Scientist: The target is the KH-like domain of the GTPase Der from Allorhizobium ampelinum: KRISTAKLNRWLDSVQTQHPPPAVSGRRLKLKYMTQVKARPPAFMISCTRPDSVPESYIRYLTNGLRADFNMPGVPIRIHLKASE

The starting binder is a nanobody: EVQLLESGGGLVQPGGSLRLSCAASGRTFSIIYMGWFRQAPGKGREFVATIRWRGGGTYYGDSVKGRFTISRDNSKNTAYLQMNSLRAEDTAVYYCAASEIRTSVWRYPSAYEYWGQGTQVTVSS

A model of the two together, with the target as the first chain:
Amino acid sequence: KRISTAKLNRWLDSVQTQHPPPAVSGRRLKLKYMTQVKARPPAFMISCTRPDSVPESYIRYLTNGLRADFNMPGVPIRIHLKASE
Amino acid sequence: EVQLLESGGGLVQPGGSLRLSCAASGRTFSIIYMGWFRQAPGKGREFVATIRWRGGGTYYGDSVKGRFTISRDNSKNTAYLQMNSLRAEDTAVYYCAASEIRTSVWRYPSAYEYWGQGTQVTVSS
């Protein structure tokens, strides 16, 4: 299954509004942009402010949200995080 | 971008040791993983070891666990692979690799954007 970049970024904004990433070391984390880089298994690249600092629990929140919101129950999903700018 | 310069390969007898070095230059602050893969003639690239640059741990392929140790010197932007108890089956070209991507699939070559030129390690009596 392949999801358009437009849909993914609307989704990414929505999930961050509903449950913002926690601040780490007094600095906010921002997930800025998302694309799907592989369909089998589904893999997603997220550009963010501090990829090394994103908590595993937040990655799990995103993974669970992708499964629910794009109808992928039980699908192994891979999240990759890269520094923006 | 990141450039990787490997050194330390060579010919060694079975049971011997070698230390490989991989010096990173350029935009090194963004490196998340740095490690080694190896390729014997006629084979695909095999995961050897990787280290999460900022304190996330060290990881090893099953065939080298207990014999090889990966380490880093952040002041020199250099990773080291200490290879002990070498066997004939360790003979391969060893490639240093680096990634700017936080990922759970660091065992796969596709997780790494930057690669060294490769250094030959030959274990022969």
């Amino acid at each position: 299954k392949r999801i358009s970049t437009a849909k993914l970024n609307r989704w990414l904004d929505s999930v961050q509004t509903q449950h913002p990433p926690p601040a780490v070391s007094g600095r906010r984390l921002k997930l800025k942009y998302m694309t799907q880089v592989k369909a089998r298994p589904p893999a997603f690249m997220i550009s963010c402010t501090r990829p090394d600092s994103v908590p595993e629990s937040y990655i799990r929140y995103l993974t669970n949200g992708l499964r629910a919101d794009f109808n992928m129950p039980g699908v192994p999903i891979r999240i990759h995080l890269k520094a923006s700018e | 971008e990141v450039q990787l310069l490997e050194s330390g390969g060579g010919l060694v007898q079975p049971g011997g040791s070698l230390r490989l070095s991989c010096a990173a230059s350029g935009r090194t602050f963004s490196i998340i993983y740095m490690g080694w893969f190896r390729q014997a003639p006629g084979k695909g690239r095999e995961f050897v070891a990787t280290i999460r640059w900022r304190g996330g741990g060290t990881y090893y392929g099953d065939s080298v666990k207990g014999r090889f140790t990966i380490s880093r010197d952040n002041s020199k932007n250099t990773a080291y692979l200490q290879m002990n108890s070498l066997r004939a089956e360790d003979t391969a070209v060893y490639y240093c690799a680096a990634s700017e991507i936080r990922t759970s699939v660091w065992r796969y070559p596709s997780a790494y954007e930057y690669w060294g030129q490769g250094t030959q390690v030959t274990v022969s009596s």

Numbering runs sequentially along each chain, with no antibody scheme. What does the site look like?

Colleague: One side is a largely helical stretch of the target, including P51, D52, E56 and I59. The other is made of strands carrying M45 and R78 through K82. The binder's CDR1 and CDR2 meet P51 and D52, while CDR3 spans both sides. Every structure and binding effect here is computed, not measured.

Scientist: Taking the starting design as the reference, is R52L an upgrade or a downgrade?

Colleague: A predicted downgrade. The binder's R52, in CDR2, forms a salt bridge with the target's D52 and hydrogen-bonds to its backbone. A leucine side chain can do neither, and the candidate has no reliable modelled placement.

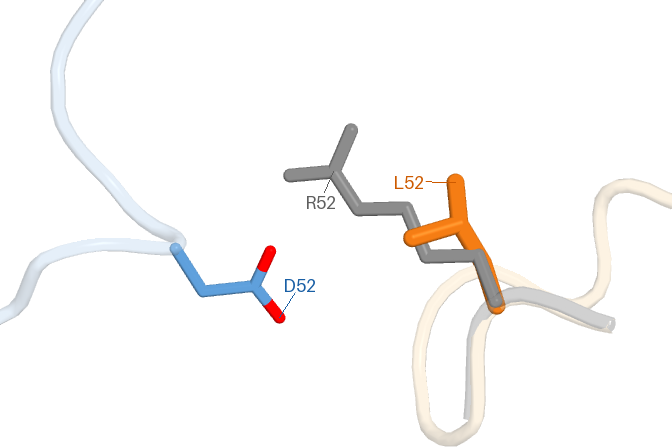
R52L near target D52, laid onto the reference pose, with the old side chain gray, the new one orange and target residues blue. In every panel, a dashed line is a polar contact in that particular model; the discussion ignores those that don't recur across predictions.

Scientist: Does G55R improve binding?

Colleague: Yes, in the prediction. The CDR2 glycine has no lasting contact with the target, whereas arginine rests against target D52 and hydrogen-bonds to its backbone. A long, positive side chain plausibly suits that acidic spot. This candidate becomes the reference.

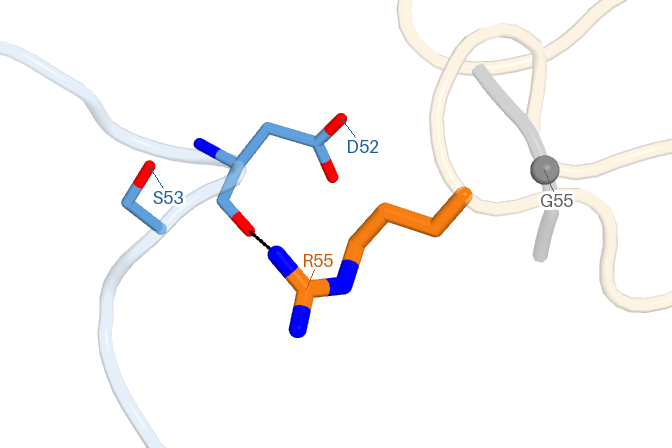
G55R with target D52 and S53.

Scientist: Is S104L bad news for binding?

Colleague: No, it's predicted to be good news. The CDR3 serine only grazes target R78, but leucine settles against E56, I59 and R60 on the target's helix, probably burying nonpolar surface that serine cannot cover.

Its neighbours adjust too. Binder R102 gains contact with target I59 and gives up hydrogen bonds to the backbone of P51 and D52. Binder T103 gains a hydrogen bond to the backbone of target I79, and binder I101 leaves target M45. The swap joins the reference.

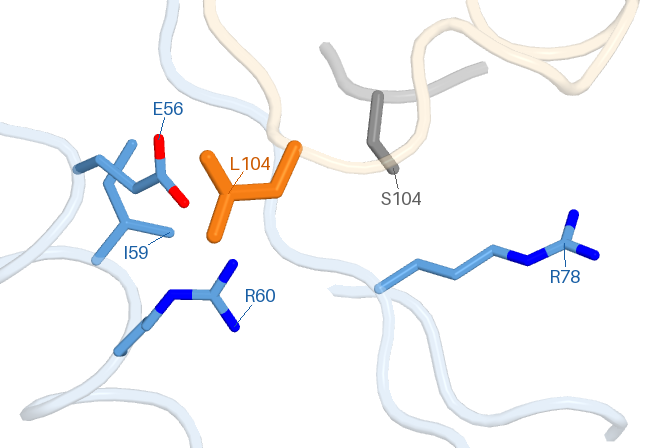
S104L with target E56, I59, R60 and R78.

Scientist: How does R102E look?

Colleague: Very poor: predicted binding deteriorates sharply. R102, in CDR3, lies against target P51, I59 and L81, hydrogen-bonds to the backbone of V54, and pairs its own backbone with that of L81. With glutamate, no dependable pose emerges. The likely trouble is a negative charge brought near the target's acidic D52 and E56.

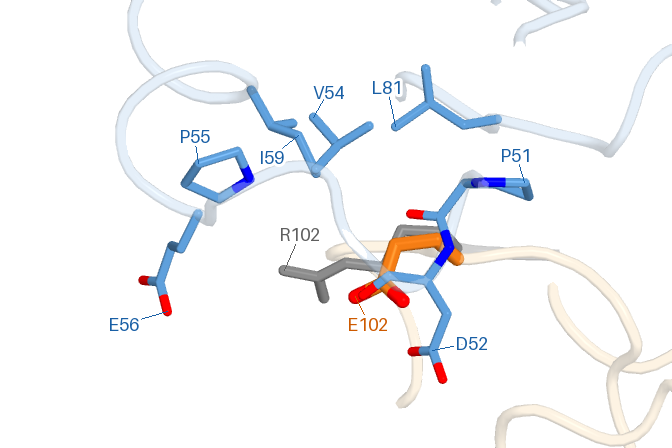
R102E laid onto the reference pose, with target P51, D52, V54, E56, I59 and L81.

Scientist: Give a verdict on Y108E: tighter, looser or the same?

Colleague: Tighter, as modelled. The CDR3 tyrosine only brushes target R78, while glutamate lies against it and forms a salt bridge. This part of the target offers a positive partner, so an acid makes sense here. The reference now carries G55R+S104L+Y108E.

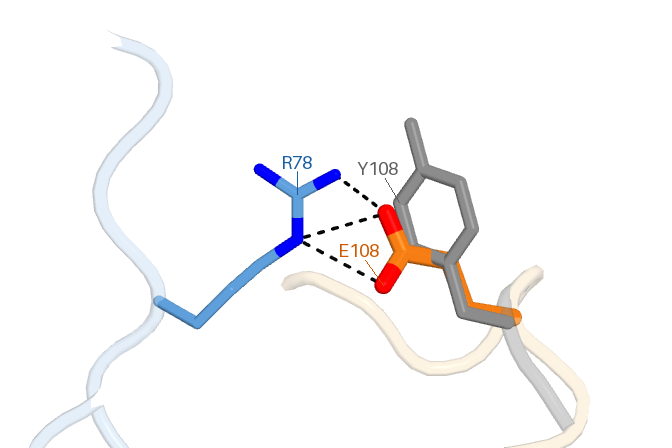
Y108E with target R78.

Scientist: Does R102Y weaken or strengthen the association?

Colleague: It's predicted to weaken it greatly. Yet tyrosine keeps arginine's contacts with target P51, I59 and L81, retains the hydrogen bonds to V54 and L81, and adds packing against D52 and V54. The contacts don't explain the loss, though a rigid, bulky ring may sit badly here.

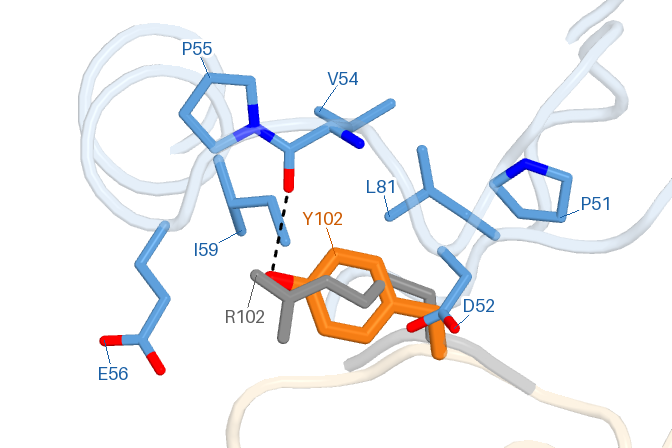
R102Y with target P51, D52, V54, E56, I59 and L81.

Scientist: Is L104R an upgrade or a downgrade?

Colleague: A computed downgrade. Leucine covers target E56 and I59, while arginine finds no stable contact, despite the acid on offer. The neighbours largely return to their earlier arrangement: binder R102 loses target I59 and T103 loses its bond to target I79, while I101 and R102 recover their old contacts. That suggests nonpolar packing at 104 helps position the loop.

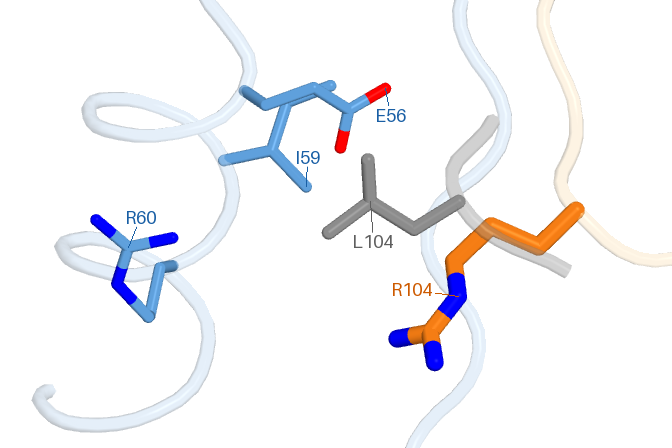
L104R with target E56, I59 and R60.

Scientist: Does V105T improve binding?

Colleague: No, it's predicted to be roughly neutral. Threonine is about the size of this CDR3 valine and leans on target R78 in the same way. Binder T103 loses its hydrogen bond to target H80, at no evident cost. The reference keeps valine.

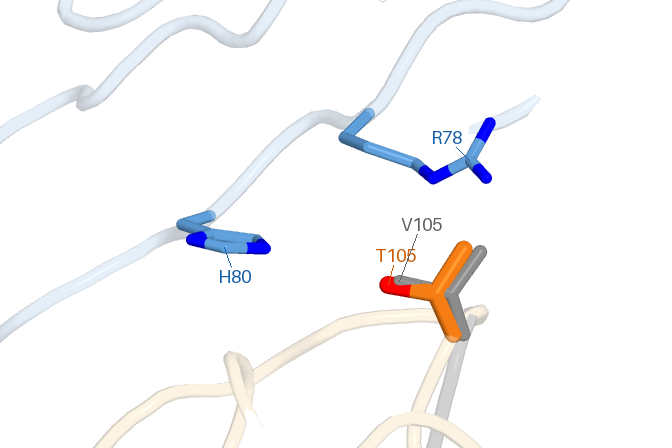
V105T with target R78 and H80.

Scientist: Is E108Q bad news?

Colleague: Yes, the prediction is for weaker binding. Glutamine has nearly the shape of glutamate but no charge. The salt bridge to target R78 disappears and only a glancing contact remains, as with tyrosine. Such a close comparison points to the charge as what matters.

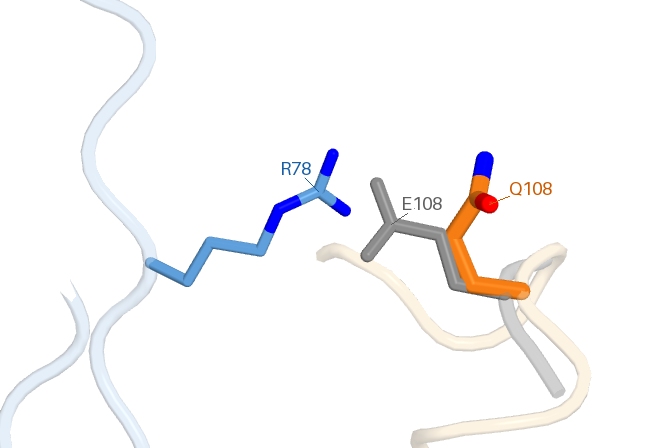
E108Q with target R78.

Scientist: How does I101L look?

Colleague: Promising: modelled binding improves. In the reference, this CDR3 isoleucine rests on target H80. Leucine keeps that contact and also reaches M45 and K82. The two are equally large and similarly nonpolar, so branching farther from the backbone probably fits the strand surface better. I101L goes into the reference.

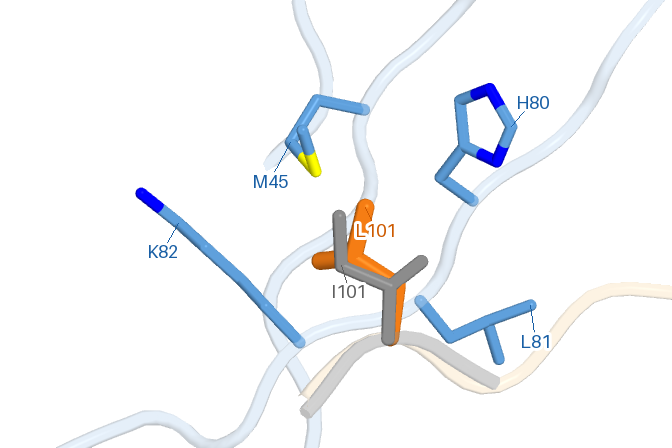
I101L with target M45, H80, L81 and K82.

Scientist: And R107Y: tighter, looser or the same?

Colleague: About the same, by prediction. Although position 107 is in CDR3, neither arginine nor tyrosine makes sustained contact with the target, which may be why such a big change in chemistry matters so little. Arginine stays.

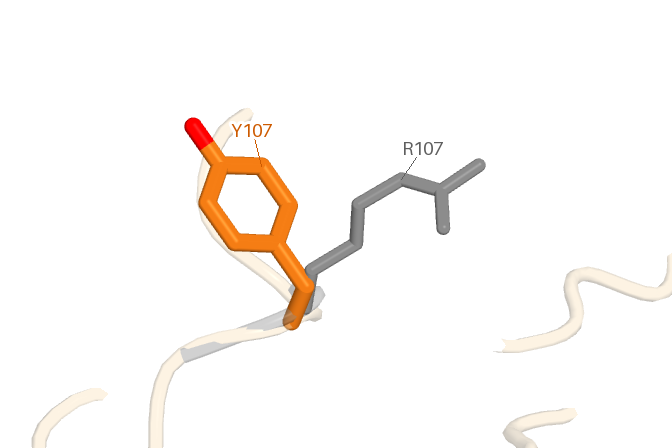
R107Y, with no target residue close enough to be drawn.

Scientist: With L101 in place, does R102Y weaken or strengthen the association?

Colleague: Again it's predicted to weaken it greatly. Tyrosine holds on to target P51, I59 and the hydrogen bonds to V54 and L81, and adds packing on D52, V54 and L81. The contacts still offer no explanation, and show that touching more of the target need not make a better design.

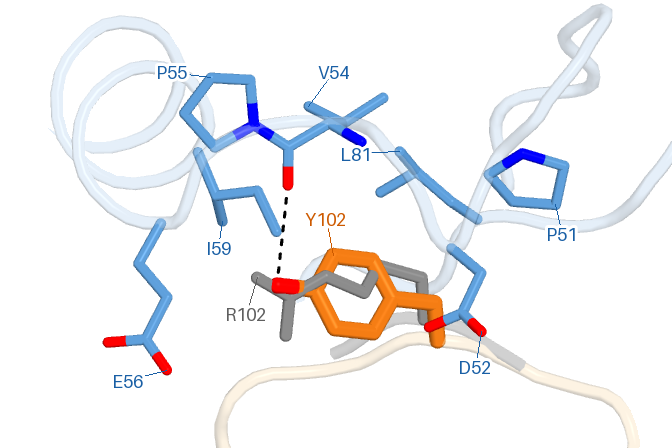
R102Y in the L101 background, with target P51, D52, V54, E56, I59 and L81.

Scientist: Is V105T an upgrade or a downgrade on this reference?

Colleague: Neither; it's a sideways move in the predictions. Valine's packing against target R78 gives way to faint contacts with I77, R78 and H80, and binder T103 again loses its bond to H80. Neither interaction seems decisive. Valine remains.

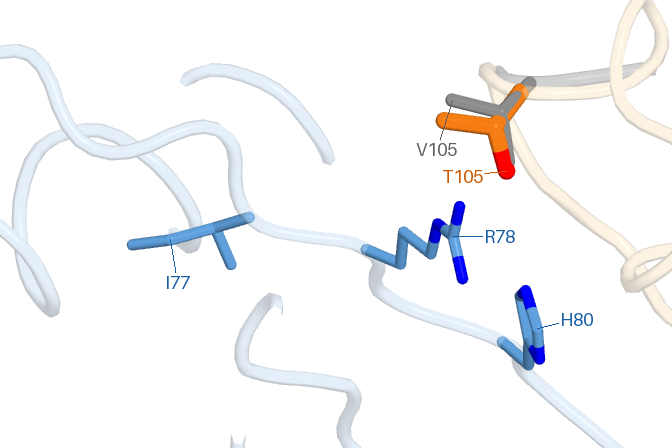
V105T with target I77, R78 and H80.

Scientist: Does R52L improve binding now that the binder has R55?

Colleague: No, it's expected to make binding worse. This time leucine does sit against target D52, but arginine's salt bridge and hydrogen bond are gone. Binder R55 also loses its hydrogen bond to D52 and the salt bridge it makes there in the reference, and binder R102 leaves target I59.

New contacts, from binder R55 to target S53, L104 to R60 and W106 to E56, don't compensate. R55 appears to depend on R52 and cannot stand in for it.

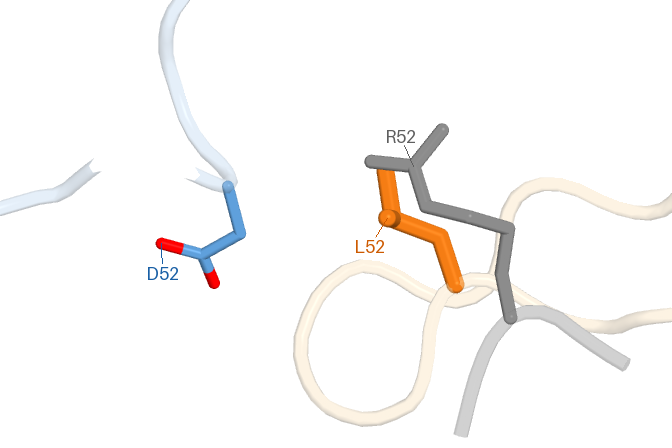
R52L in the R55-containing background, with target D52.

Scientist: Is I32P bad news?

Colleague: Yes, very bad news for predicted binding. The binder's I32, in CDR1, sits against target P51 and D52, and with proline the complex has no trustworthy pose. Proline has less reach and constrains the backbone, so it may both remove the packing and distort the loop.

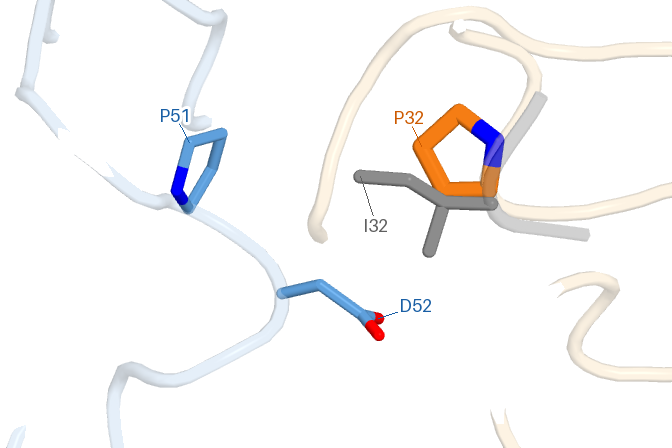
I32P with target P51 and D52.

Scientist: How does R52Y look?

Colleague: Very poor, with a large drop in computed binding. Tyrosine lies against target D52 and hydrogen-bonds to both its side chain and its backbone, but cannot make arginine's salt bridge. Together with leucine, that suggests the position needs positive charge. The contacts leave unclear why this drop is so large.

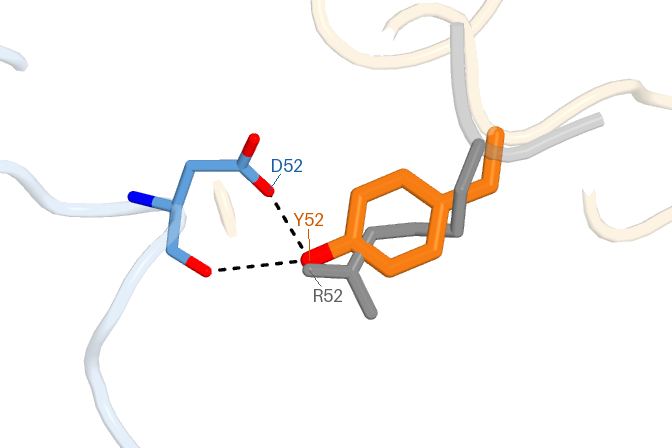
R52Y with target D52.

Scientist: What's the verdict on I32V?

Colleague: Looser, as predicted binding goes. Valine is just a carbon smaller than isoleucine, yet it loses target P51 and scarcely reaches D52. The full length of isoleucine seems to be needed to meet this surface.

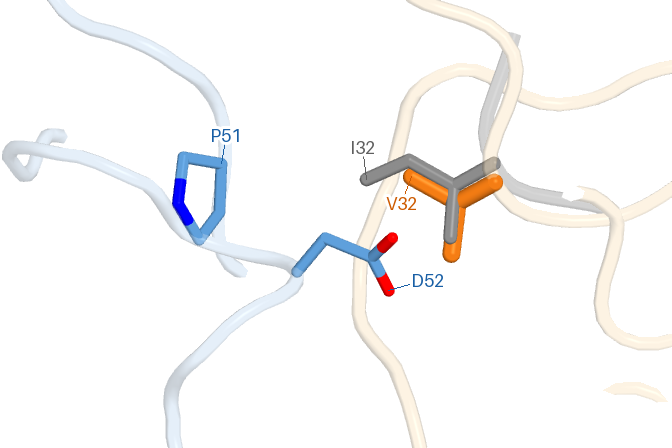
I32V with target P51 and D52.

Scientist: Does R102N weaken or strengthen the association?

Colleague: It does neither in the model. Asparagine loses target I59 but keeps the contact with P51, the hydrogen bond to the V54 backbone and the backbone pairing with L81. It adds a hydrogen bond to the P51 backbone, and binder L104 picks up target R60.

So positive charge seems dispensable at 102. A small, neutral hydrogen-bond donor serves about as well, where an acid or a bulky ring does not. The reference keeps arginine.

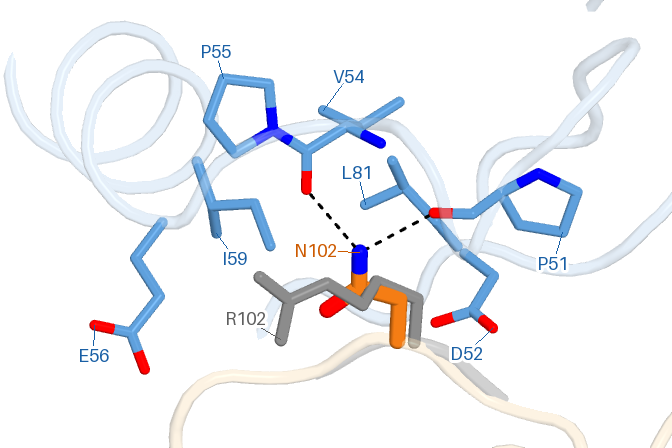
R102N with target P51, D52, V54, E56, I59 and L81.

Scientist: Is L104E an upgrade or a downgrade?

Colleague: A large predicted downgrade. Leucine's packing on target E56 and I59 is replaced by a negative charge close to E56, where repulsion is likely. Binder L101 loses target K82, and T103 loses its bond to target I79. Binder R102 gains a salt bridge to target E56 and hydrogen bonds to the backbone of P51 and D52, but these don't make up the loss.

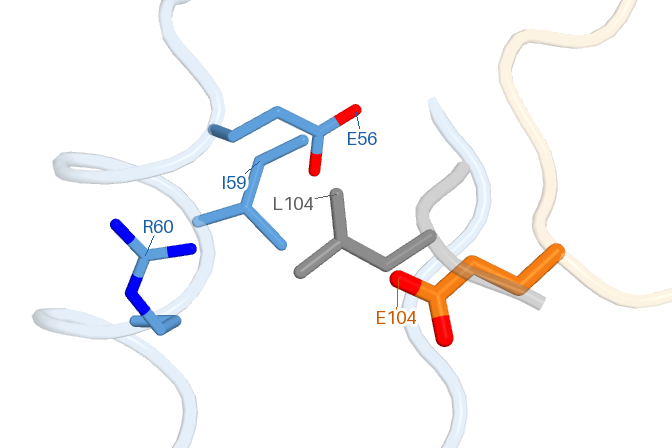
L104E with target E56, I59 and R60.

Scientist: Which design comes out best overall?

Colleague: The one carrying G55R+I101L+S104L+Y108E. It is predicted to bind far better than the start, with a confidently modelled interface. Its sequence is: EVQLLESGGGLVQPGGSLRLSCAASGRTFSIIYMGWFRQAPGKGREFVATIRWRRGGTYYGDSVKGRFTISRDNSKNTAYLQMNSLRAEDTAVYYCAASELRTLVWREPSAYEYWGQGTQVTVSS

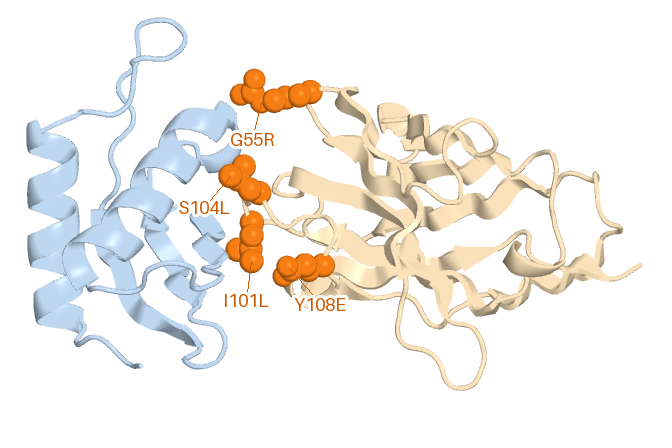
The whole final complex, with the target pale blue, the binder pale orange and the side chains that differ from the start as orange spheres.

Scientist: So what does this target want from a binder?

Colleague: The predictions favor matching charges at either side of the site, with well-fitted nonpolar side chains between. Target D52 is best met by arginines at binder positions 52 and 55, and target R78 by glutamate at 108. Isoleucine at 32 covers target P51 and D52, leucine at 101 covers M45, H80 and K82, and leucine at 104 covers E56 and I59.

Binder position 102 can be arginine or asparagine, hydrogen-bonding to the backbone of target V54 while its own backbone pairs with L81. T103 bonds to target I79 and H80, though it is never swapped. Position 105 tolerates threonine, and 107 tolerates tyrosine.

The predictions argue against removing the charge at binder position 52 or 108, shortening 32 or putting proline there, placing an acid or a bulky ring at 102, and putting either charge at 104, especially a negative one beside target E56.